# Nanobody mutations at the ribonuclease R S1 domain

Target, the S1 motif domain of Chlamydia pneumoniae ribonuclease R: NKFLQEQPKTTYHAYIITANHEGLSFVVTEFCHEGFIAAAELPKEYSLKKNALPESIPDKMKPGASIKVTIDSVNLLTQKIVWSIA

Starting binder, a 121-residue nanobody: QVQLQESGGGLVQAGGSLRLSCAASGTTISRKNVGWYRQAPGKEREFVAAIFVNYPPVYADSVKGRFTISRDNAKNTVYLQMNSLKPEDTAVYYCAVQRRDAYYPFGSLYWGQGTQVTVSS

The predicted pose of the binder on its target:
Amino acid sequence: NKFLQEQPKTTYHAYIITANHEGLSFVVTEFCHEGFIAAAELPKEYSLKKNALPESIPDKMKPGASIKVTIDSVNLLTQKIVWSIA
Amino acid sequence: QVQLQESGGGLVQAGGSLRLSCAASGTTISRKNVGWYRQAPGKEREFVAAIFVNYPPVYADSVKGRFTISRDNAKNTVYLQMNSLKPEDTAVYYCAVQRRDAYYPFGSLYWGQGTQVTVSS
Repeated sequence: NKFLQEQPKTTYHAYIITANHEGLSFVVTEFCHEGFIAAAELPKEYSLKKNALPESIPDKMKPGASIKVTIDSVNLLTQKIVWSIA
Repeated sequence: QVQLQESGGGLVQAGGSLRLSCAASGTTISRKNVGWYRQAPGKEREFVAAIFVNYPPVYADSVKGRFTISRDNAKNTVYLQMNSLKPEDTAVYYCAVQRRDAYYPFGSLYWGQGTQVTVSS
């Protein structure tokens, strides 16, 4: 069972679904699984202002942009995954 | 028992089009993420496209603007429309469906058997 809170760190490939002031939604391609990182947990270059205009969103944050993510922790009881930008 | 069956592959000239189908049984795809992946000889399987319940579809950079993923819930089938095909698109194409009801969210995807797409120049 590799999904206990002691899971070895690894990098996964992901594509952005949406980015806004609340955070970053993406799909992890190895599992076809949605992930989310709240704005407070993102590096500052991924921060967006409330009501940011679509043209002001950086290309690296637009839908379909490629990112890499790591698993910080997994709670097997709640099945919650904490992700971070690799 | 979940089963996925891909169809629609074949030989096509560069610039041509194909539509792949992924018919599912033993699961209802309308509430699950479904993806298309491909594997060329000697290469690792790579992500192509995914369709979600509550989000717009996502495409790998190499296929954006050329491929379109869609879903027909009445037929329990996912499609991949492939236009402007290139020799680099030659691969076995697999559909895969999320295991949302698995105890661990990182469980293996359910995979189809694949359909060969060959694009000649």

The site combined target strand residues, including Y15, I17, V27, C32 to E34, I71 and Q79 to I81, with loop residues T29 to F31 and L76. Initially, the binder's CDR2 lay against target Y15, I17 and V27, and its CDR3 reached F31, I71 and I81. Binder N33 and Y37 hydrogen-bonded to the target backbone.

All structures and outcomes here came from prediction, not laboratory measurement. Numbering is sequential along each chain, not an antibody scheme. Mutations are always in the binder, and "the reference" is the best design up to that point.

## 1. V58L, Q98R, F106I

The modeled complex suggested that V58L, Q98R and F106I loosened binding relative to the starting design. In CDR3, F106 had touched target F3, F31, I71 and I81; the smaller isoleucine lost I71 and I81, a plausible cost. R98 gained a hydrogen bond to target H33, while L58 kept valine's partners.

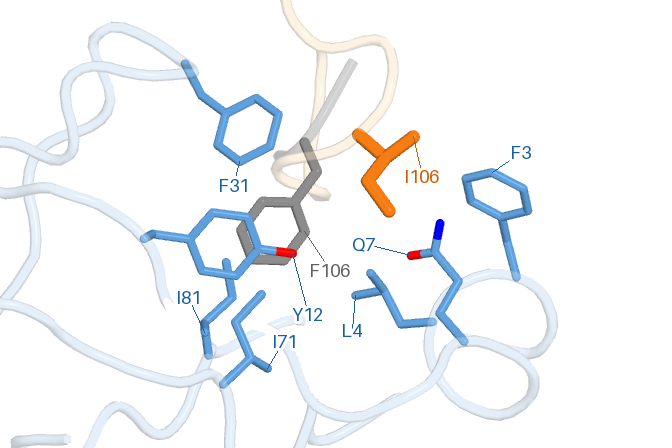
F106I near target F31, I71 and I81, with the old side chain gray, the new one orange and target residues blue. Dashes in these pictures mark polar contacts in a single prediction; the discussion ignores those that don't recur across predictions.

## 2. N33R, V34L, Y59I

With N33R, V34L and Y59I, binding was expected to fall sharply. No reliable pose emerged. In CDR1, N33 had hydrogen-bonded to target E34 and the C32 backbone, a short-range arrangement that arginine may be too long to reproduce. V34 and Y59 had only grazed the target.

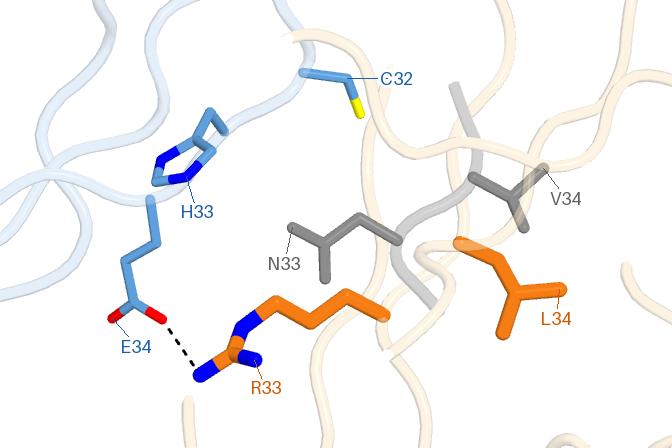
N33R and V34L near target C32, H33 and E34.

## 3. G35R, Y59F, P105A

For G35R, Y59F and P105A, predicted binding was much weaker than the reference's, with no dependable placement. Binder G35 had sat just beside target C32, perhaps leaving no room for arginine. P105A also removed a ring that had rested on target Q79 and I81.

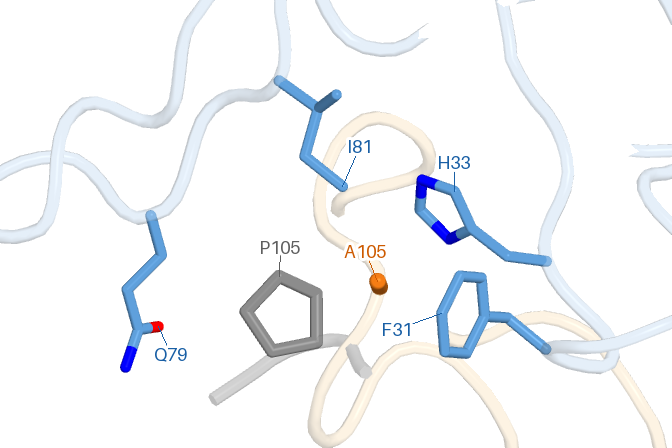
P105A near target Q79 and I81.

## 4. F52V, G107W

Modeling suggested that F52V and G107W tightened binding, and this variant became the reference. G107 had scarcely reached target F31, whereas tryptophan lay against F31, H33, I81 and W83. Covering this largely aromatic patch probably helped, although binder F106 lost its F31 contact. In CDR2, V52 retained phenylalanine's contacts with target I17 and V27.

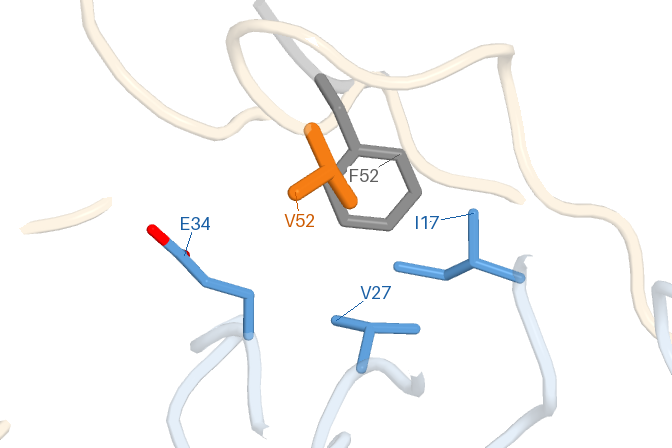
F52V near target I17, V27 and E34.

## 5. Y55L, Q98R

After Y55L and Q98R, binding was expected to decrease. In CDR2, Y55 had spanned target I17, S25 and E34; leucine, lacking the ring and hydroxyl, reached only I17. R98 again hydrogen-bonded to target H33, apparently without making up the difference.

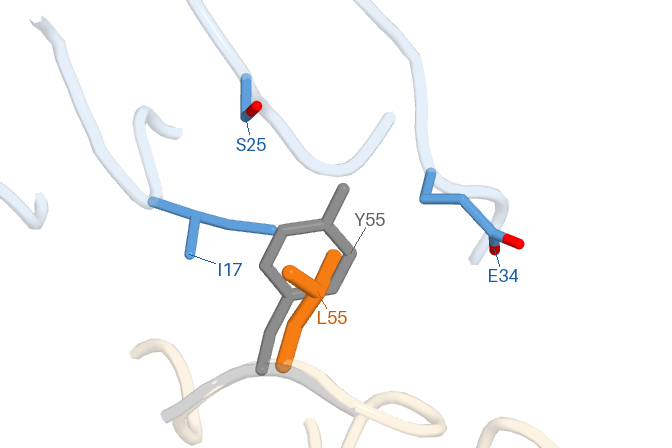
Y55L near target I17, S25 and E34.

## 6. V52W, Q98E, W107G

For V52W, Q98E and W107G, predicted binding was far weaker. Glycine gave up the aromatic patch covered by W107, and W52 traded target I17 for C32. E98 hydrogen-bonded to target H33 but brought a negative charge near target E34, probably a further penalty.

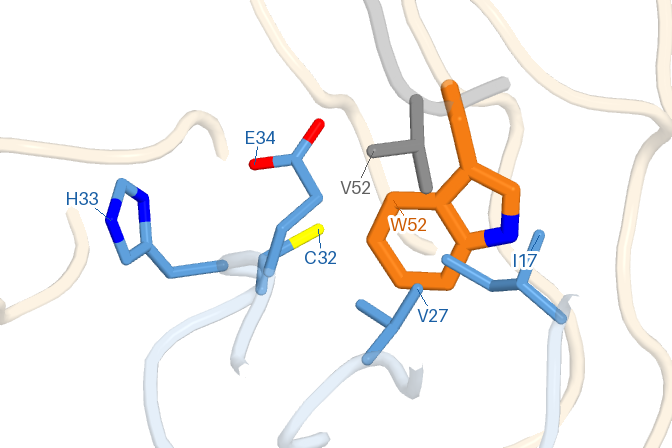
V52W near target I17, V27 and C32.

## 7. G35S, Y55E

The model indicated that G35S and Y55E loosened binding greatly. S35 pressed against target C32, which glycine had only brushed, possibly crowding it. E55 kept target I17 but lost S25 and E34, and an acid may be poorly suited to a spot between a hydrocarbon side chain and another acid.

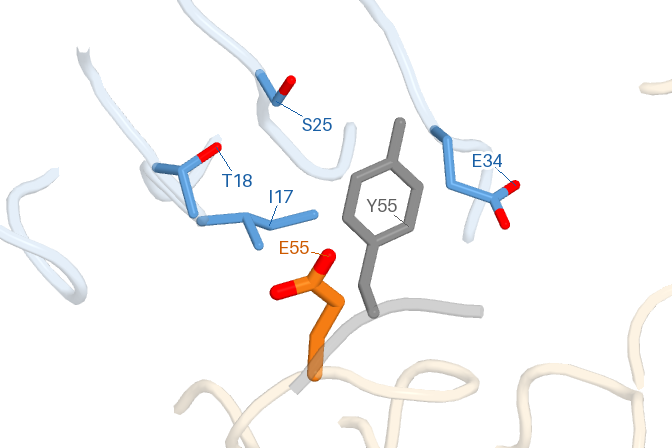
Y55E near target I17, S25 and E34.

## 8. Q98P, A102P, F106L

With Q98P, A102P and F106L, binding was expected to increase, and all three were carried forward. P98 settled against target C32, which glutamine had barely reached. F106 had no stable contact in the reference, but leucine met hydrophobic target F31, I71 and I81. P102 made no lasting contact, though the prolines may have stiffened CDR3. Binder R100 also gained a hydrogen bond to target Q79.

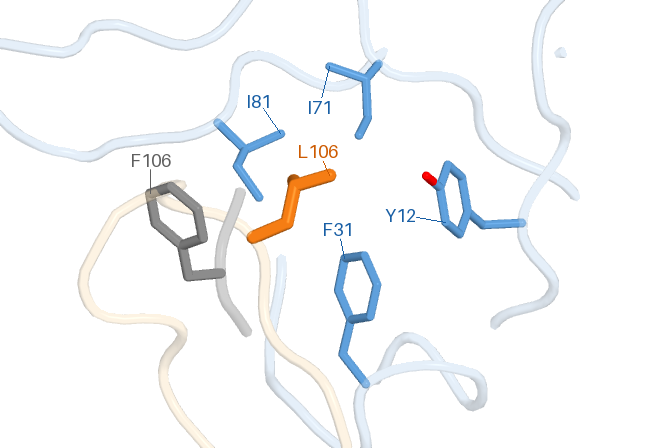
F106L near target F31, I71 and I81, with the old binder superposed on the new pose.

## 9. Y55I, Y59W, R100I

For Y55I, Y59W and R100I, predicted binding was weaker than the reference's. Y55 had by now rested on target I17 and T18, and isoleucine kept only I17. Nonpolar I100 could not replace arginine's hydrogen bond to target Q79. Either loss could have mattered, while W59 remained peripheral.

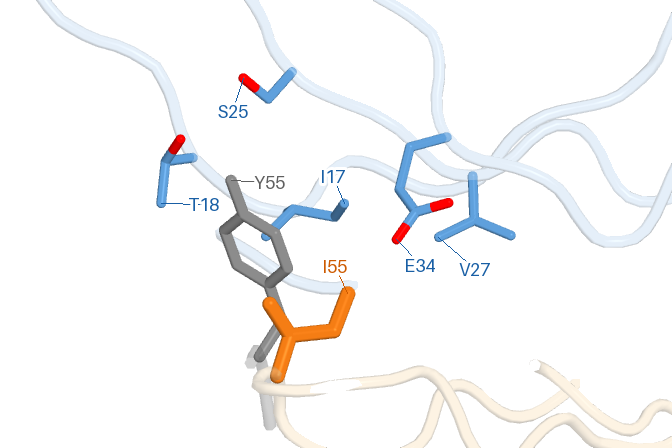
Y55I near target I17 and T18.

## 10. G35D, L106D

Modeling suggested that G35D and L106D loosened binding severely, and the binder could not be placed with confidence. Aspartate replaced a leucine that had nestled among target F31, I71 and I81, where burying a charge would be costly. D35 also added bulk and charge beside target C32.

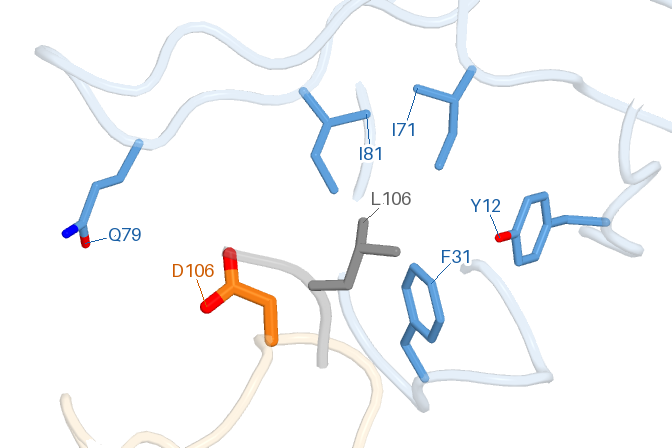
L106D near target F31, I71 and I81, with the variant superposed on the earlier pose.

## 11. G35N, Y55W, P105A, W107Y

With G35N, Y55W, P105A and W107Y, binding was expected to drop steeply, and no trustworthy pose resulted. Positions 55 and 107 stayed aromatic, but alanine replaced a proline that had touched target V74, L76 and Q79. Crowding at binder position 35 was again plausible, though not separable from the other changes.

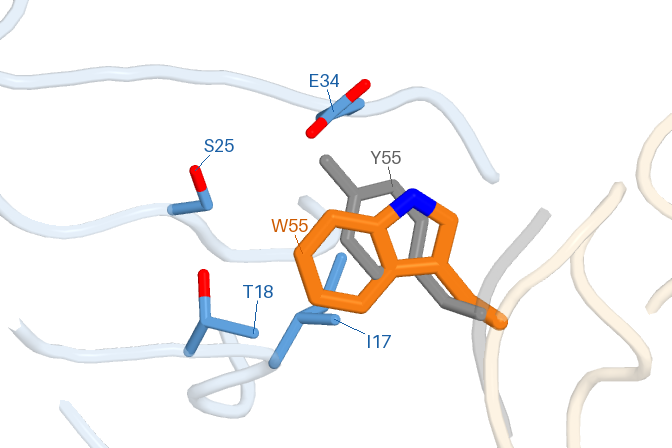
Y55W near target I17 and T18, with the variant superposed on the earlier pose.

## 12. V34I, P98D, W107G

For V34I, P98D and W107G, predicted binding was weaker. D98 lost proline's packing against target C32, and G107 only skimmed target F31 and H33, which tryptophan had covered. I34 stayed marginal, so the reduced CDR3 packing seemed the likelier cause.

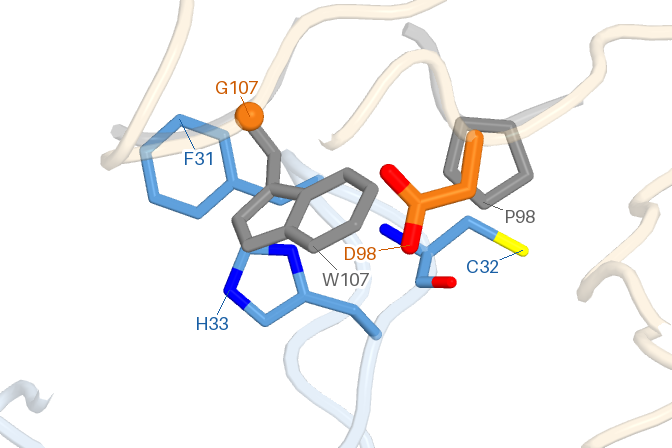
P98D and W107G near target F31, C32 and H33.

## 13. G35D, P98L, L106V

The model suggested that G35D, P98L and L106V loosened binding greatly, leaving the pose uncertain. Leucine removed the proline beside target C32, and valine shortened the side chain facing target F31, I71 and I81. Position 106 stayed hydrophobic this time, so the recurring G35D was a strong suspect.

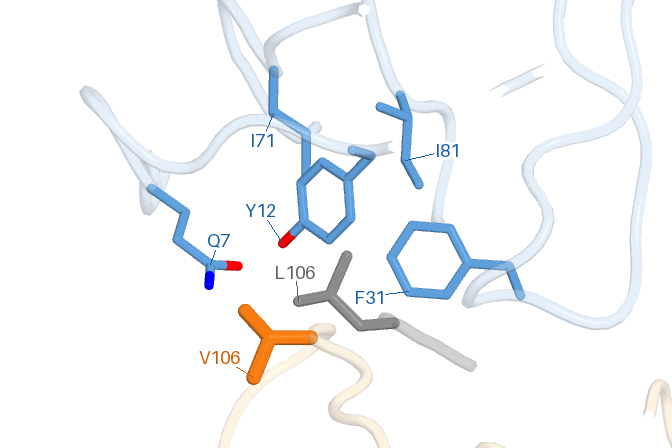
L106V near target F31, I71 and I81.

## 14. I29V, R99Q, D101S, S108K

With I29V, R99Q, D101S and S108K, binding was expected to increase, and the variant became the reference. Direct contacts did not explain this: position 108 only brushed target F31, and the others had no stable partner before or after. The effect may have been indirect, since binder Y104 gained target I71 and V74, and P105 replaced L106 against target F31.

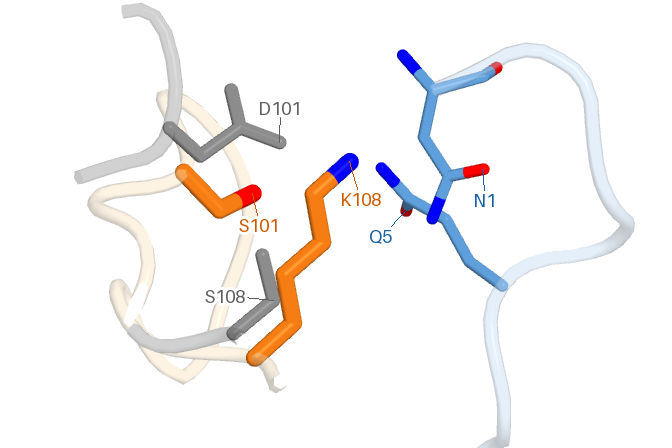
S108K and D101S with target N1 and Q5.

## 15. V34A, Y103M, L109V

For V34A, Y103M and L109V, predicted binding was weaker. In CDR3, L109 had touched target E30 and F31, but the shorter valine kept only F31. Positions 34 and 103 contributed little direct contact in either form. The pose shifted, and binder Y104 lost target I71 and V74, which may have added to the decline.

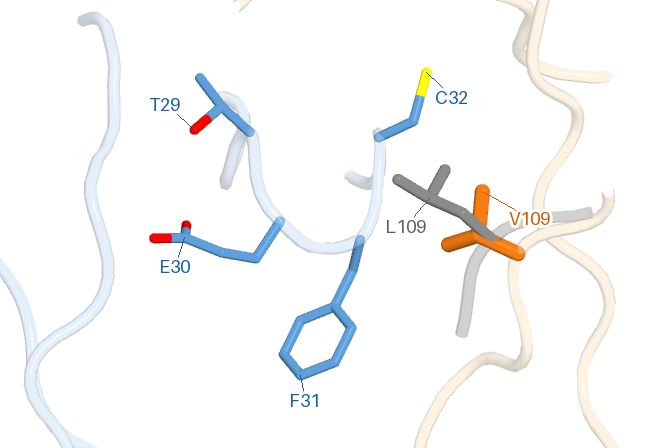
L109V near target E30 and F31.

## 16. V52I, V58I, Y104M, L109F

Modeling suggested that V52I, V58I, Y104M and L109F loosened binding. I52 and F109 each added contact with target C32, and I58 kept valine's partners. However, M104 touched target F3 instead of I71 and V74, so losing tyrosine's ring from that hydrophobic surface may have outweighed the additions.

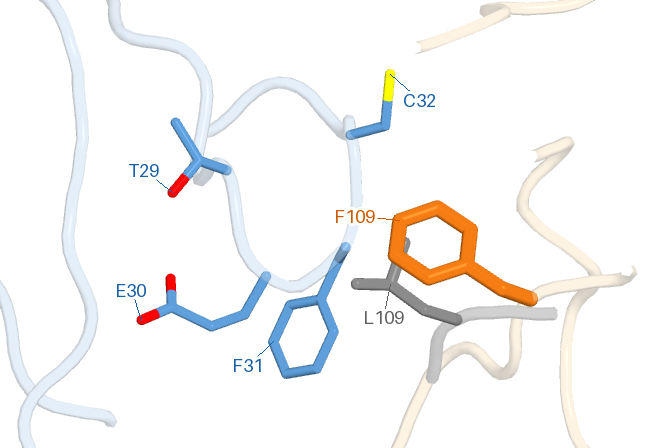
L109F near target E30, F31 and C32.

## 17. G35L, Y55F, V58L, W107L

With G35L, Y55F, V58L and W107L, binding was expected to fall sharply, and no credible pose was found. Leucine added bulk beside target C32 at position 35 and removed the ring covering target F31 and H33 at position 107. The CDR2 changes, facing target Y15, I17, T18 and V27, were more conservative.

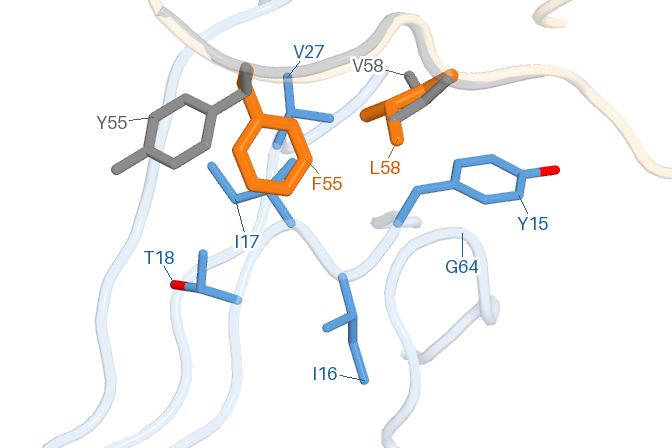
V58L and Y55F near target Y15, I17, T18 and V27, with the variant superposed on the earlier pose.

## What the predictions favor

Variant 14 was the best overall, with a confidently modeled interface and much stronger predicted binding than the start. It carried I29V, F52V, Q98P, R99Q, D101S, A102P, F106L, G107W and S108K.

Final sequence: QVQLQESGGGLVQAGGSLRLSCAASGTTVSRKNVGWYRQAPGKEREFVAAIVVNYPPVYADSVKGRFTISRDNAKNTVYLQMNSLKPEDTAVYYCAVPQRSPYYPLWKLYWGQGTQVTVSS

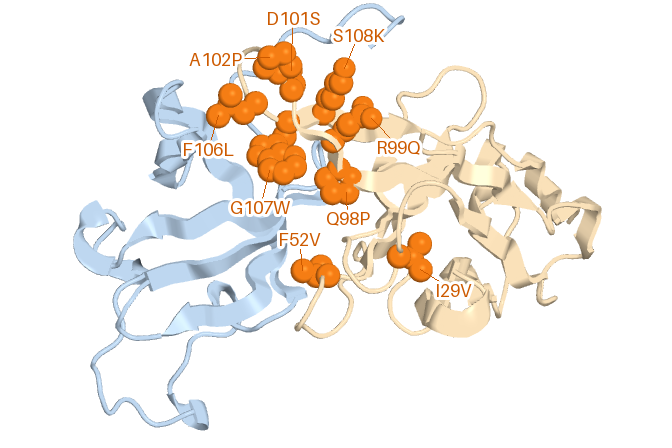
The final complex, with the target pale blue, the binder pale orange and side chains differing from the start as orange spheres.

No mutation was tested alone, so individual preferences remain inferences. The predictions favored a largely hydrophobic CDR3 face: W107 over target F31 and H33, P98 against C32, Y104 and P105 around I71, L106 against V74 and Q79, and L109 beside E30 and F31. In CDR2, they favored compact valines at 52 and 58 against target V27, with Y55 spanning I17 and T18. Binder N33, Y37, K64 and R100 supplied hydrogen bonds, and framework F47 covered target Y15 and T29.

The clearest thing to avoid was a side chain at binder position 35: every variant replacing that glycine had far weaker predicted binding. The predictions also disfavored variants that placed acids at 55, 98 or 106, or that gave up Y55 or W107.